# Reading a nanobody interface on a DUF5666 protein

Target sequence: MKLLSVAVFSTWALLVASPISHAQQEYTGRLESRPEGAAGTWVIGGRKVDATDQTQLEDEYGPIEVGGCVVVEYAGKRVTFIKSEEKGKCN

Starting nanobody sequence: EVQLVESGGGLVQPGGSLRLSCAASGVTFSNYKMGWFRQAPGKGREFVATHRSYLGIERTNYADSVKGRFTISRDNAGNSVYLQMNSLRAEDTAVYYCLFKVLGIGSPRYGEKYWGQGTQVTVSS

Predicted complex (target, then binder):
Amino acid sequence: MKLLSVAVFSTWALLVASPISHAQQEYTGRLESRPEGAAGTWVIGGRKVDATDQTQLEDEYGPIEVGGCVVVEYAGKRVTFIKSEEKGKCN
Amino acid sequence: EVQLVESGGGLVQPGGSLRLSCAASGVTFSNYKMGWFRQAPGKGREFVATHRSYLGIERTNYADSVKGRFTISRDNAGNSVYLQMNSLRAEDTAVYYCLFKVLGIGSPRYGEKYWGQGTQVTVSS
């Protein structure tokens, strides 16, 4: 059902697929380094991610520590959230 | 102040359904997160589902263990969230806690977390 596919775009895999028309996007990777607080350069999955003091941290799957799996959310180019994630998501 | 009242827990057979409710009072925030965590005996508190509103963007998130079975939703008229739990399994047995968190650094109560007292869900044949 074509109408149902729109409602589903965010319920499973999460990532993917179709281009998101509102510029909200995610990036998942293993945390390699981070600043002490939120603001600064994070290295996640080999990629530098620049967060600010407006970036929200979510620790629902436990502490956000080096070696753990994290998800970065963006609004446009701005990093809005960095969140802990289940380790299986970083395969 | 901010108060959370959970309801809807109970005893149900495997495969059954329950709907949890969490009413938040004393809140008028446009940037917030609400949701559910659970704690089974002898275990730590575990994420279940959240609904987040931030900068006009709504987002839900689910633990992998409940995806496809649980649905979080929000009441248009108030600060209430619901957790529809379908296809319940014995491992879903836990005390379920409602969470409310203020987001956005400019908010008066930024970073504060509020928890309900919990509602017991028991899935047993």
């Amino acid at each position: 059902m074509k109408l149902l596919s729109v409602a589903v775009f965010s319920t499973w895999a999460l990532l993917v697929a179709s281009p998101i028309s509102h510029a909200q996007q995610e990036y998942t990777g293993r945390l390699e380094s981070r600043p002490e607080g939120a603001a600064g350069t994070w290295v996640i999955g080999g990629r530098k991610v620049d967060a600010t003091d407006q970036t929200q941290l979510e620790d629902e799957y436990g502490p956000i520590e080096v070696g753990g799996c994290v998800v970065v959310e963006y609004a446009g180019k701005r990093v809005t959230f960095i969140k802990s994630e289940e380790k299986g998501k970083c395969n | 102040e901010v108060q959370l009242v959970e309801s809807g827990g109970g005893l149900v057979q495997p495969g059954g359904s329950l709907r949890l409710s969490c009413a938040a009072s004393g809140v008028t925030f446009s940037n917030y997160k609400m949701g559910w965590f659970r704690q089974a005996p002898g275990k730590g508190r575990e994420f279940v589902a959240t609904h987040r509103s931030y900068l006009g963007i709504e987002r839900t998130n689910y633990a992998d263990s409940v995806k496809g079975r649980f649905t979080i939703s929000r009441d248009n008229a108030g600060n209430s969230v619901y957790l529809q739990m379908n296809s319940l399994r014995a491992e879903d047995t836990a005390v379920y806690y409602c969470l409310f968190k203020v987001l956005g650094i400019g908010s008066p109560r930024y970073g504060e977390k509020y928890w309900g007292q919990g509602t017991q869900v028991t899935v047993s044949s």

The target is a DUF5666 domain-containing protein from unclassified Candidatus Rokubacteria. The site spans strands carrying Glu26, Gln56, Leu57, Glu58, Glu73 and Phe81, and loops carrying Asp53, Gln54, Asp59, Glu60 and Tyr61. Nothing here is measured: structures and binding effects alike are computed predictions.

The binder is a 125-residue nanobody, numbered sequentially rather than by an antibody scheme. Mutations are always in the binder, and the residues they contact are the target's. Each mutant is compared with the parent sequence, the best design up to that point.

## CDR2 and CDR3 around target Gln56 and Phe81

Q: Tyr54 in CDR2 rests against target Gln56, Thr80 and Phe81, and Leu103 in CDR3 also meets Phe81. Can I order Y54N+L103R without worrying about losing binding?

A: No, predicted binding drops sharply. The mutant has no reliable docked position. Shrinking one side chain and charging the other may strip nonpolar cover from target Phe81.

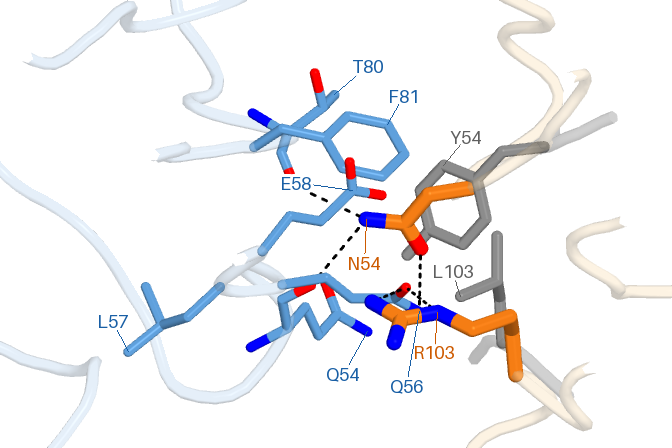
Y54N+L103R near target Gln56, Thr80 and Phe81, with old side chains gray, new ones orange and target residues blue. Each close-up shows one of several predicted models, with close polar atoms joined by dashes; the description keeps to bonds found in a majority of the models.

Q: Arg52 in CDR2 forms salt bridges with target Glu58 and Glu73 and lies against Phe81, as binder Tyr54 does. Would R52A+Y54S bind better or worse than the parent sequence?

A: Far worse, by prediction, with no dependable placement. Two small side chains probably cannot replace the charge pairing and broad packing.

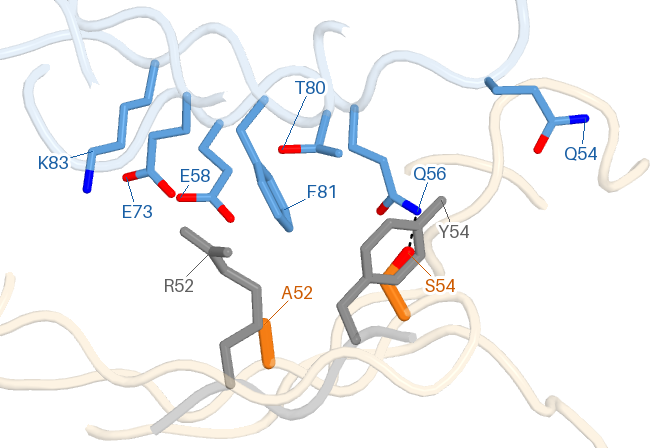
R52A+Y54S beside target Gln56, Glu58, Glu73 and Phe81.

Q: In CDR3, Gly104 grazes target Gln56, and Ile105 leans on Asp53 and Gln54. Could G104R+I105T cost the binder some of its grip?

A: No, the modelled grip stays about as before, and the parent sequence is kept. Arg104 finds no steady partner, and Thr105 only brushes target Gln56. The isoleucine's packing appears dispensable.

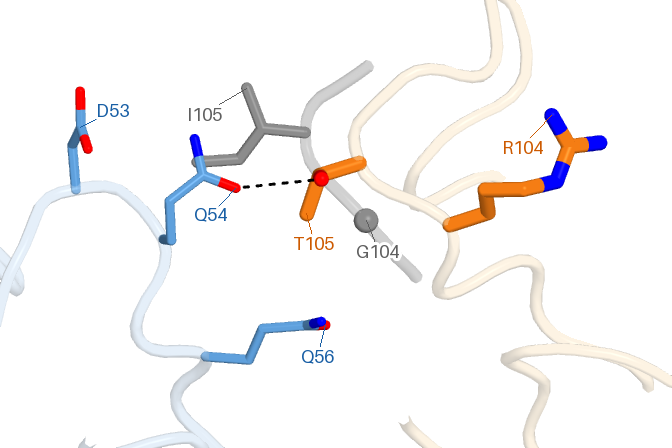
G104R+I105T beside target Asp53, Gln54 and Gln56.

Q: Arg59 in CDR2 pairs with target Glu26 and Glu73, sharing the latter with binder Arg52. Which direction does binding move with R52F+R59L?

A: Steeply downward in the prediction. No trustworthy complex forms, plausibly because hydrophobic side chains cannot pair with these glutamates.

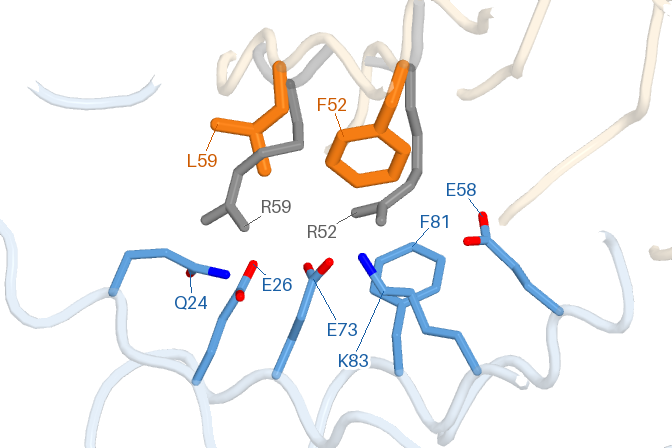
R52F+R59L laid onto the parent's pose, near target Glu26, Glu58, Glu73 and Phe81.

Q: Binder Arg52 spans target Glu58 and Glu73, while Leu55 in CDR2 just reaches Arg78. Gain, loss or no change from R52F+L55F?

A: A large predicted loss, with the docking uncertain. Binder Arg59 is intact this time, which points toward the missing Arg52, though L55F may contribute.

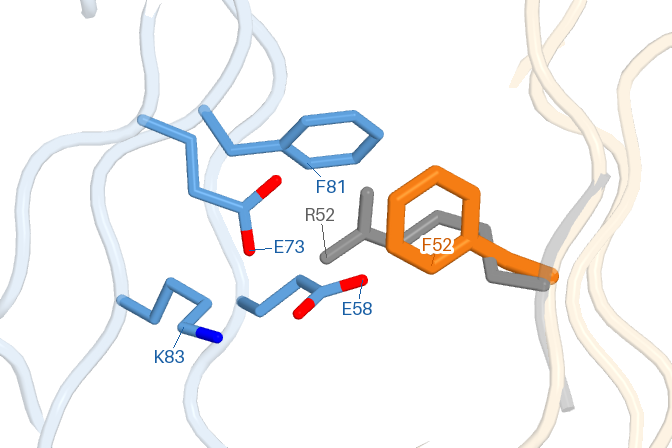
R52F laid onto the parent's pose, near target Glu58, Glu73, Phe81 and Lys83.

Q: In CDR3, Leu103 contacts target Phe81 and Tyr110 contacts Gln56. Can I order L103I+Y110F without risking binding?

A: Yes, binding is expected to hold steady, though neither mutation is carried forward. Both new residues skim target Gln56, and Ile103 also skims Phe81. Binder Ile105 gains packing against Gln56, perhaps offsetting these lighter contacts and the lost bridge from binder Arg59 to Glu73.

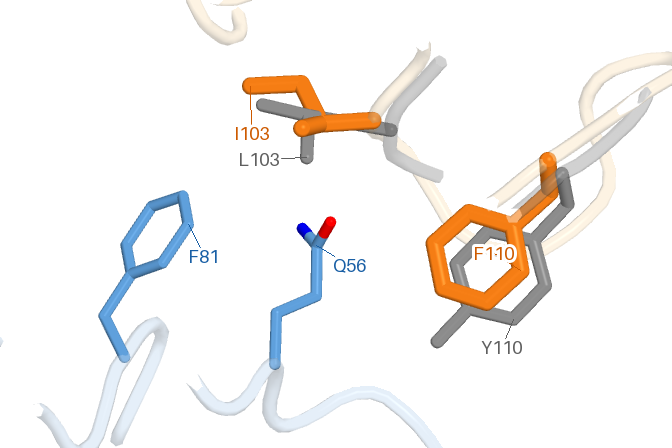
L103I+Y110F beside target Gln56 and Phe81.

Q: Thr50 in CDR2 lightly touches target Glu60, binder Arg52 holds its two glutamates, and binder Ile105 meets Asp53 and Gln54. Would T50I+R52N+I105Y bind better or worse than the parent sequence?

A: Far worse, as computed, and without a credible pose. Asparagine is polar but short and neutral, so it probably cannot stand in for arginine. The other mutations may add to the damage.

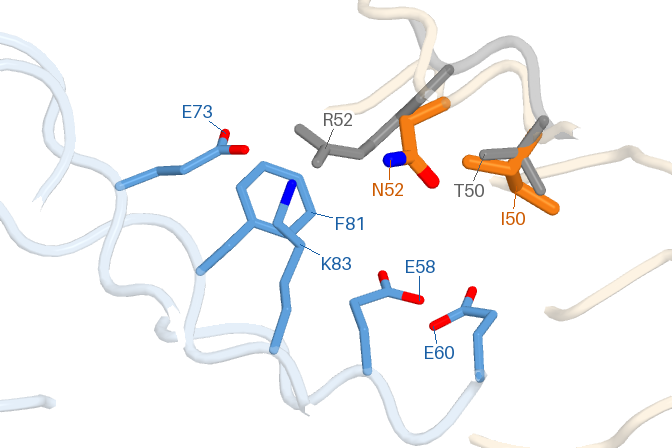
T50I and R52N near target Glu58, Glu60, Glu73 and Phe81.

Q: Binder Arg52 and Tyr54 share target Phe81, and binder Leu55 grazes Arg78. Could R52Q+Y54F+L55Y cost some grip?

A: Yes, the predicted grip loosens greatly, leaving no reliable contacts to inspect. Losing the charge at position 52 is again a likely cause, though it is not tested alone.

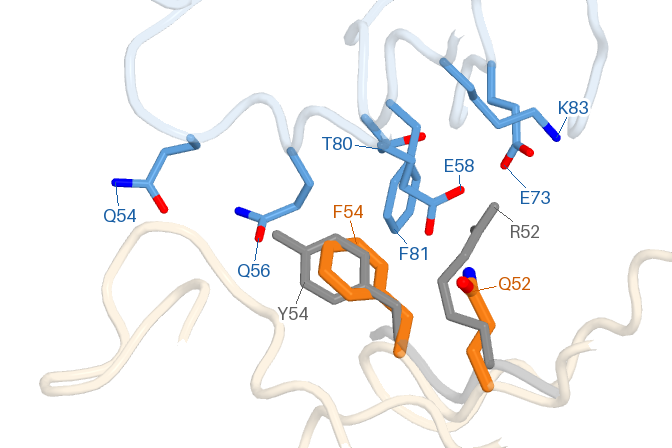
R52Q and Y54F laid onto the parent's pose, near target Gln56, Glu58, Glu73 and Phe81.

Q: In CDR3, Leu103 sits against target Phe81, and Ile105 against Asp53 and Gln54. Which direction does binding move with L103F+I105V?

A: Upward in the prediction, and this mutant becomes the parent sequence. Phe103 covers target Gln56, Glu58 and Phe81, while Val105 makes no lasting contact. The pose shifts, bringing binder Lys33, Phe37 and Thr50 onto target Tyr61 and breaking the bridge from binder Arg52 to Glu58. The broader ring may fit this patch better, but the two mutations share the credit.

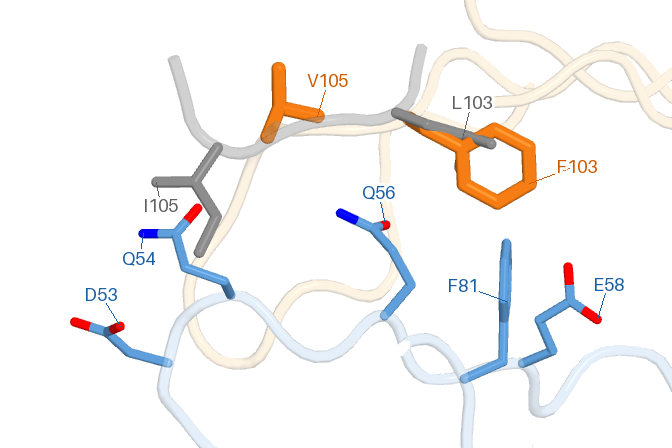
L103F+I105V beside target Asp53, Gln54, Gln56, Glu58 and Phe81.

## Around the target's acidic side chains

Q: Lys33 in CDR1 pairs with target Glu58 and Glu60 and hydrogen-bonds to Tyr61. In CDR3, Gly104 brushes Gln56 and Lys113 pairs with Asp59. Gain, loss or no change from K33R+G104I+K113L?

A: A large computed loss. In a shifted pose, Arg33 keeps both salt bridges and Ile104 makes a backbone hydrogen bond to target Gln56, but Leu113 has no steady partner. Losing the Asp59 bridge and contacts with target Tyr61 may explain the drop.

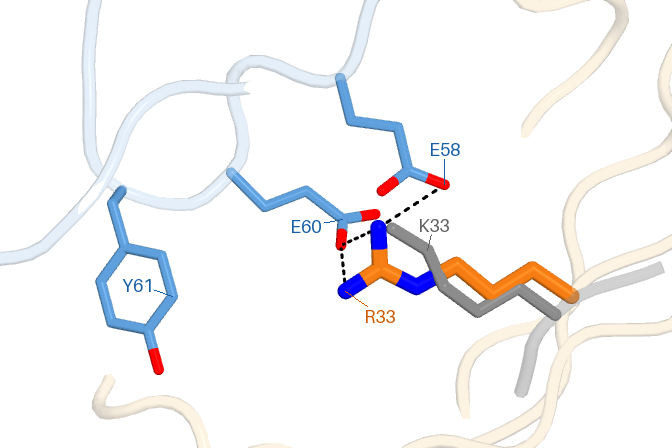
K33R beside target Glu58, Glu60 and Tyr61.

Q: Binder Arg59 pairs with target Glu26 and Glu73, and Leu99 in CDR3 meets Glu60. Arg109, also in CDR3, hydrogen-bonds to Asp53 and Gln54 and joins Leu57 backbone to backbone. Can I order R59L+L99F+R109H without worrying about binding?

A: No, binding is predicted to fall a long way. Phe99 still meets target Glu60, but Leu59 scarcely reaches Glu73 and His109 disengages. Two polar anchors vanish together, and either could be responsible.

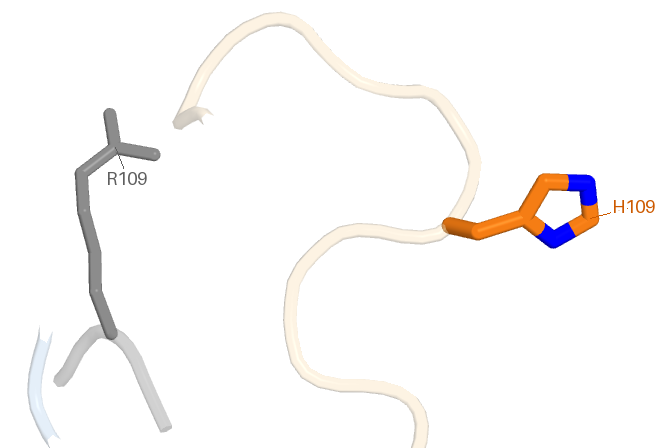
R109H, with the old binder laid onto the new pose and no target residue close enough to draw.

Q: Binder Lys33 engages target Glu58, Glu60 and Tyr61, while Ser107 in CDR3 has no regular partner. Would K33A+S107R bind better or worse than the parent sequence?

A: Neither; predicted binding is about the same, and the parent sequence stays. Ala33 gives up the lysine's contacts, and Arg107 only grazes target Asp53. Those salt bridges seem to add little, perhaps because pairing charges also costs them contact with water.

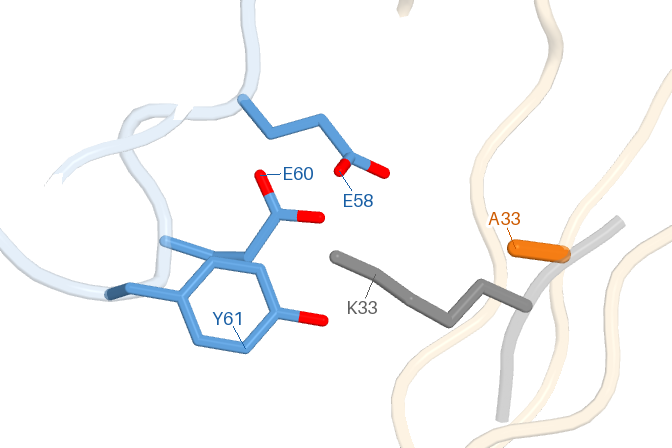
K33A beside target Glu58, Glu60 and Tyr61.

Q: Binder Tyr54 lies against target Gln56 and Phe81. In CDR3, Tyr110 now covers Leu57 and Asp59, and Lys113 pairs with Asp59. Could Y54F+Y110I+K113N cost some grip?

A: Yes, the modelled grip loosens. Phe54 keeps its packing and adds target Thr80, whereas Ile110 and Asn113 both lose steady contact. That suggests the cost arises around target Asp59.

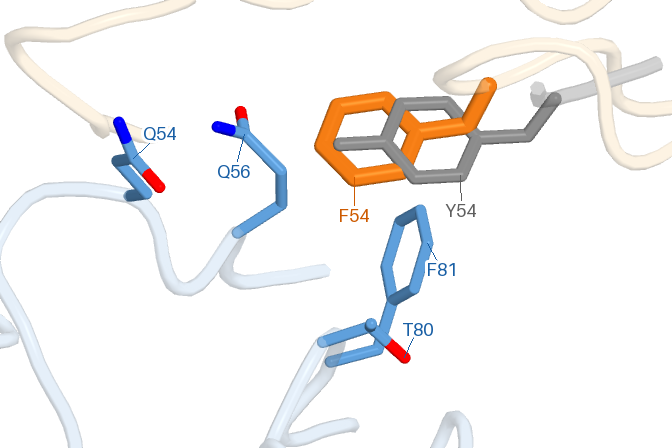
Y54F beside target Gln54, Gln56, Thr80 and Phe81.

## Along the target's Asp53 to Leu57 stretch and nearby strands

Q: In CDR3, Phe103 covers target Gln56, Glu58 and Phe81, Pro108 meets Gly37, Ala38 and Leu57, and Gly111 has no steady contact. Which direction does binding move with F103P+P108I+G111P?

A: Downward, as modelled. The pose shifts, Pro103 retains only target Gln56, and neither Ile108 nor Pro111 engages. Besides the lost packing, two new prolines may restrict the loop unfavorably.

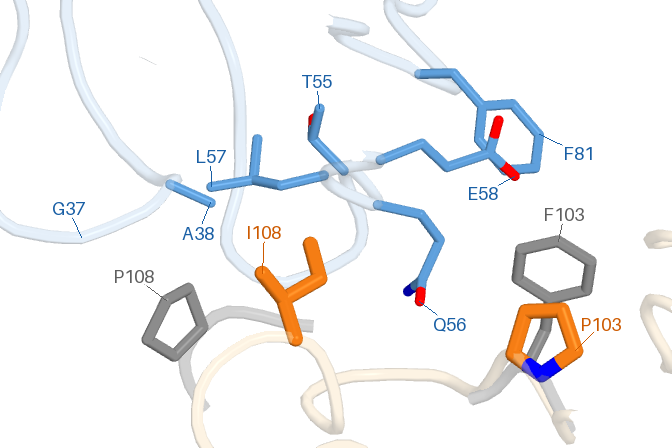
F103P and P108I near target Gly37, Ala38, Gln56, Leu57 and Phe81.

Q: Binder Arg52 now hydrogen-bonds to target Gln24, pairs with Glu73 and rests on Phe81, while binder Tyr110 covers Leu57 and Asp59. Gain, loss or no change from R52H+Y110L?

A: A large predicted loss. The binder shifts, His52 keeps only target Phe81, and Leu110 comes away. Histidine, shorter and mostly neutral, probably supplies the packing without the charge pairing, and leucine may lack the tyrosine's reach.

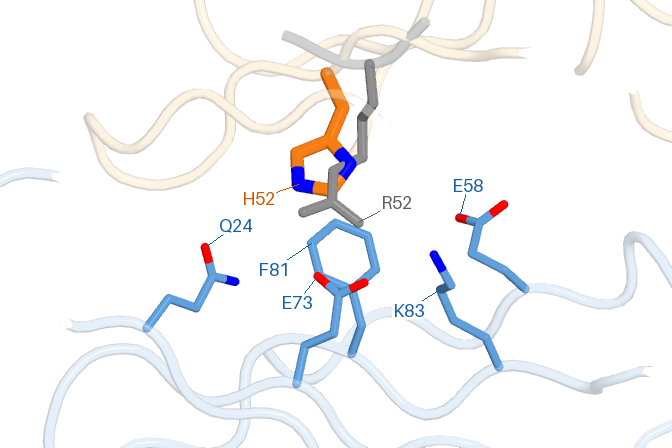
R52H near target Gln24, Glu58, Glu73 and Phe81.

Q: Binder Gly104 skims target Gln56, and binder Ser107 holds nothing steadily. Can I order G104R+S107R without fear of losing binding?

A: No, binding is expected to drop. Arg104 hydrogen-bonds to target Gln56 through its backbone, and Arg107 brushes Asp53 and Gln56. Neither forms a salt bridge, so the added charge apparently fails to repay the contacts lost at target Tyr61.

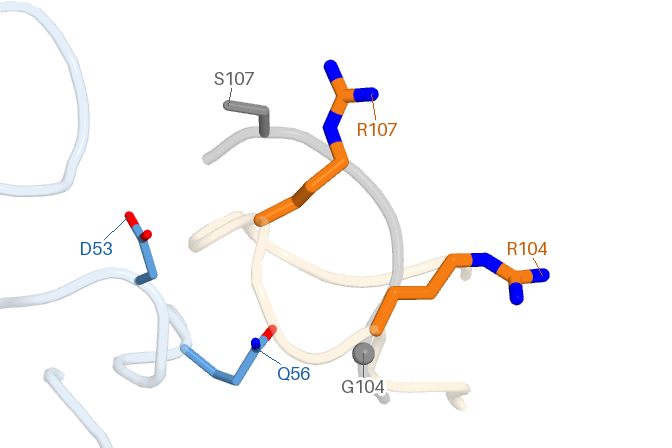
G104R+S107R beside target Asp53 and Gln56.

Q: Binder Lys33 engages target Glu58, Glu60 and Tyr61. In CDR3, Gly104 grazes Gln56, and Arg109 contacts Asp53, Gln54, Gln56 and Leu57. Would K33A+G104R+R109G bind better or worse than the parent sequence?

A: Far better, by prediction, and it becomes the parent sequence. Ala33 only skims target Glu58. The backbones of Arg104 and Gly109 hydrogen-bond to target Gln56, and Gly109 keeps the backbone pairing with Leu57. As the pose shifts, binder Arg52 regains Glu58 and binder Tyr54 bonds to the backbone of Gln54.

Glycine may let CDR3 settle closely along the target strand. Earlier mutants containing K33A or G104R show no gain, which hints at R109G, but the combination may be what matters.

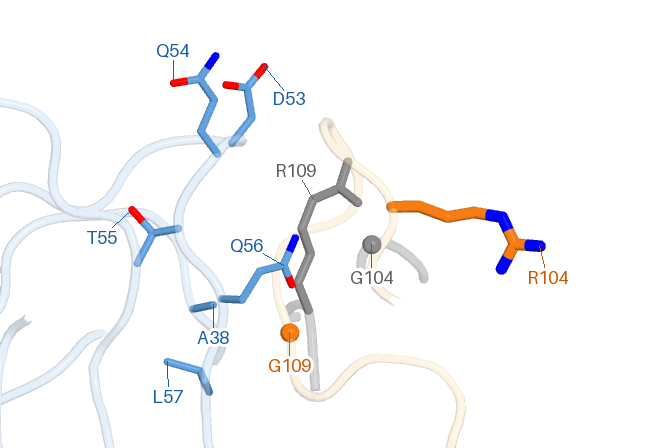
G104R and R109G near target Asp53, Gln54, Gln56 and Leu57.

Q: Binder Tyr54 now hydrogen-bonds to target Gln54 and Gln56 and lies against Thr80 and Phe81. Binder Ala33 grazes Glu58, and binder Ser107 grazes Asp53 and Gln56. Could A33I+Y54K+S107D cost some grip?

A: Yes, the computed grip loosens severely, and no convincing complex emerges. Lysine probably cannot reproduce the ring's flat packing, and Asp107 may be repelled by target Asp53.

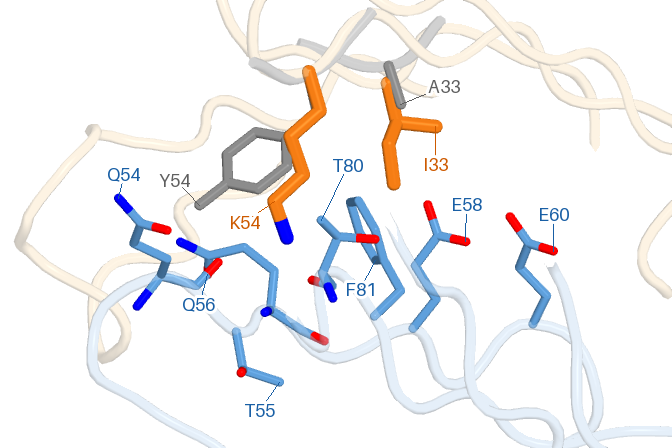
A33I and Y54K laid onto the parent's pose, near target Gln54, Gln56, Glu58 and Phe81.

Q: In CDR3, Phe103 covers target Gln56 and Phe81, the Arg104 and Gly109 backbones bond to Gln56, and Gly109 also pairs with Leu57. Which direction does binding move with F103P+R104M+G109P?

A: Sharply downward in the prediction. Met104 keeps its backbone bond, but Pro103 loses target Phe81. Pro109 still pairs with target Leu57 and meets Ala38, yet loses the bond to Gln56. Proline has neither an aromatic ring nor a backbone NH, which could account for both losses.

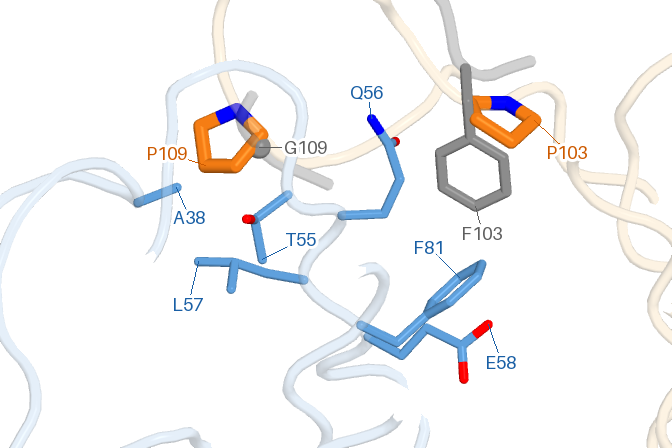
F103P and G109P near target Ala38, Gln56, Leu57 and Phe81.

## The whole interface

The best design overall is K33A+L103F+G104R+I105V+R109G, predicted to bind far better than the start, with a confidently modelled interface.

Final sequence: EVQLVESGGGLVQPGGSLRLSCAASGVTFSNYAMGWFRQAPGKGREFVATHRSYLGIERTNYADSVKGRFTISRDNAGNSVYLQMNSLRAEDTAVYYCLFKVFRVGSPGYGEKYWGQGTQVTVSS

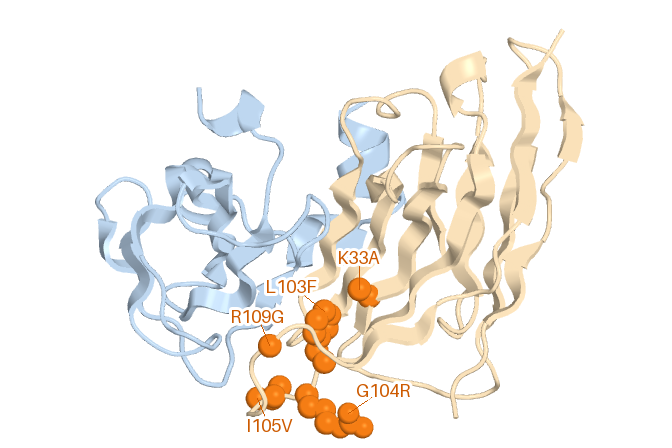
The whole final complex, with the target pale blue, the binder pale orange and side chains that differ from the start as orange spheres.

The predictions favor long, positive side chains at binder positions 52 and 59, where arginines reach target Glu26, Glu58 and Glu73. Every mutant replacing either fares far worse, although always alongside other mutations. Binder Lys101 and Lys113 extend the charge pairing to target Glu58, Asp59 and Glu60, while position 33 can be as small as alanine.

They also favor aromatic rings: binder Tyr54 and Phe103 over target Gln56 and Phe81, and binder Tyr110 along Leu57 to Asp59. Framework Phe37 and Phe47 contact target Glu60 but are untested. CDR3 does best with its backbone bonded to target Asp53, Gln56 and Leu57, with glycine at 109. Several side chains at 104 allow the backbone bond there.

The changes to avoid, by these predictions, are neutral residues at binder positions 52, 59 and 113, nonaromatic ones at 54 and 110, and new prolines in CDR3. Extra positive charge without an acidic partner in reach is not expected to help by itself.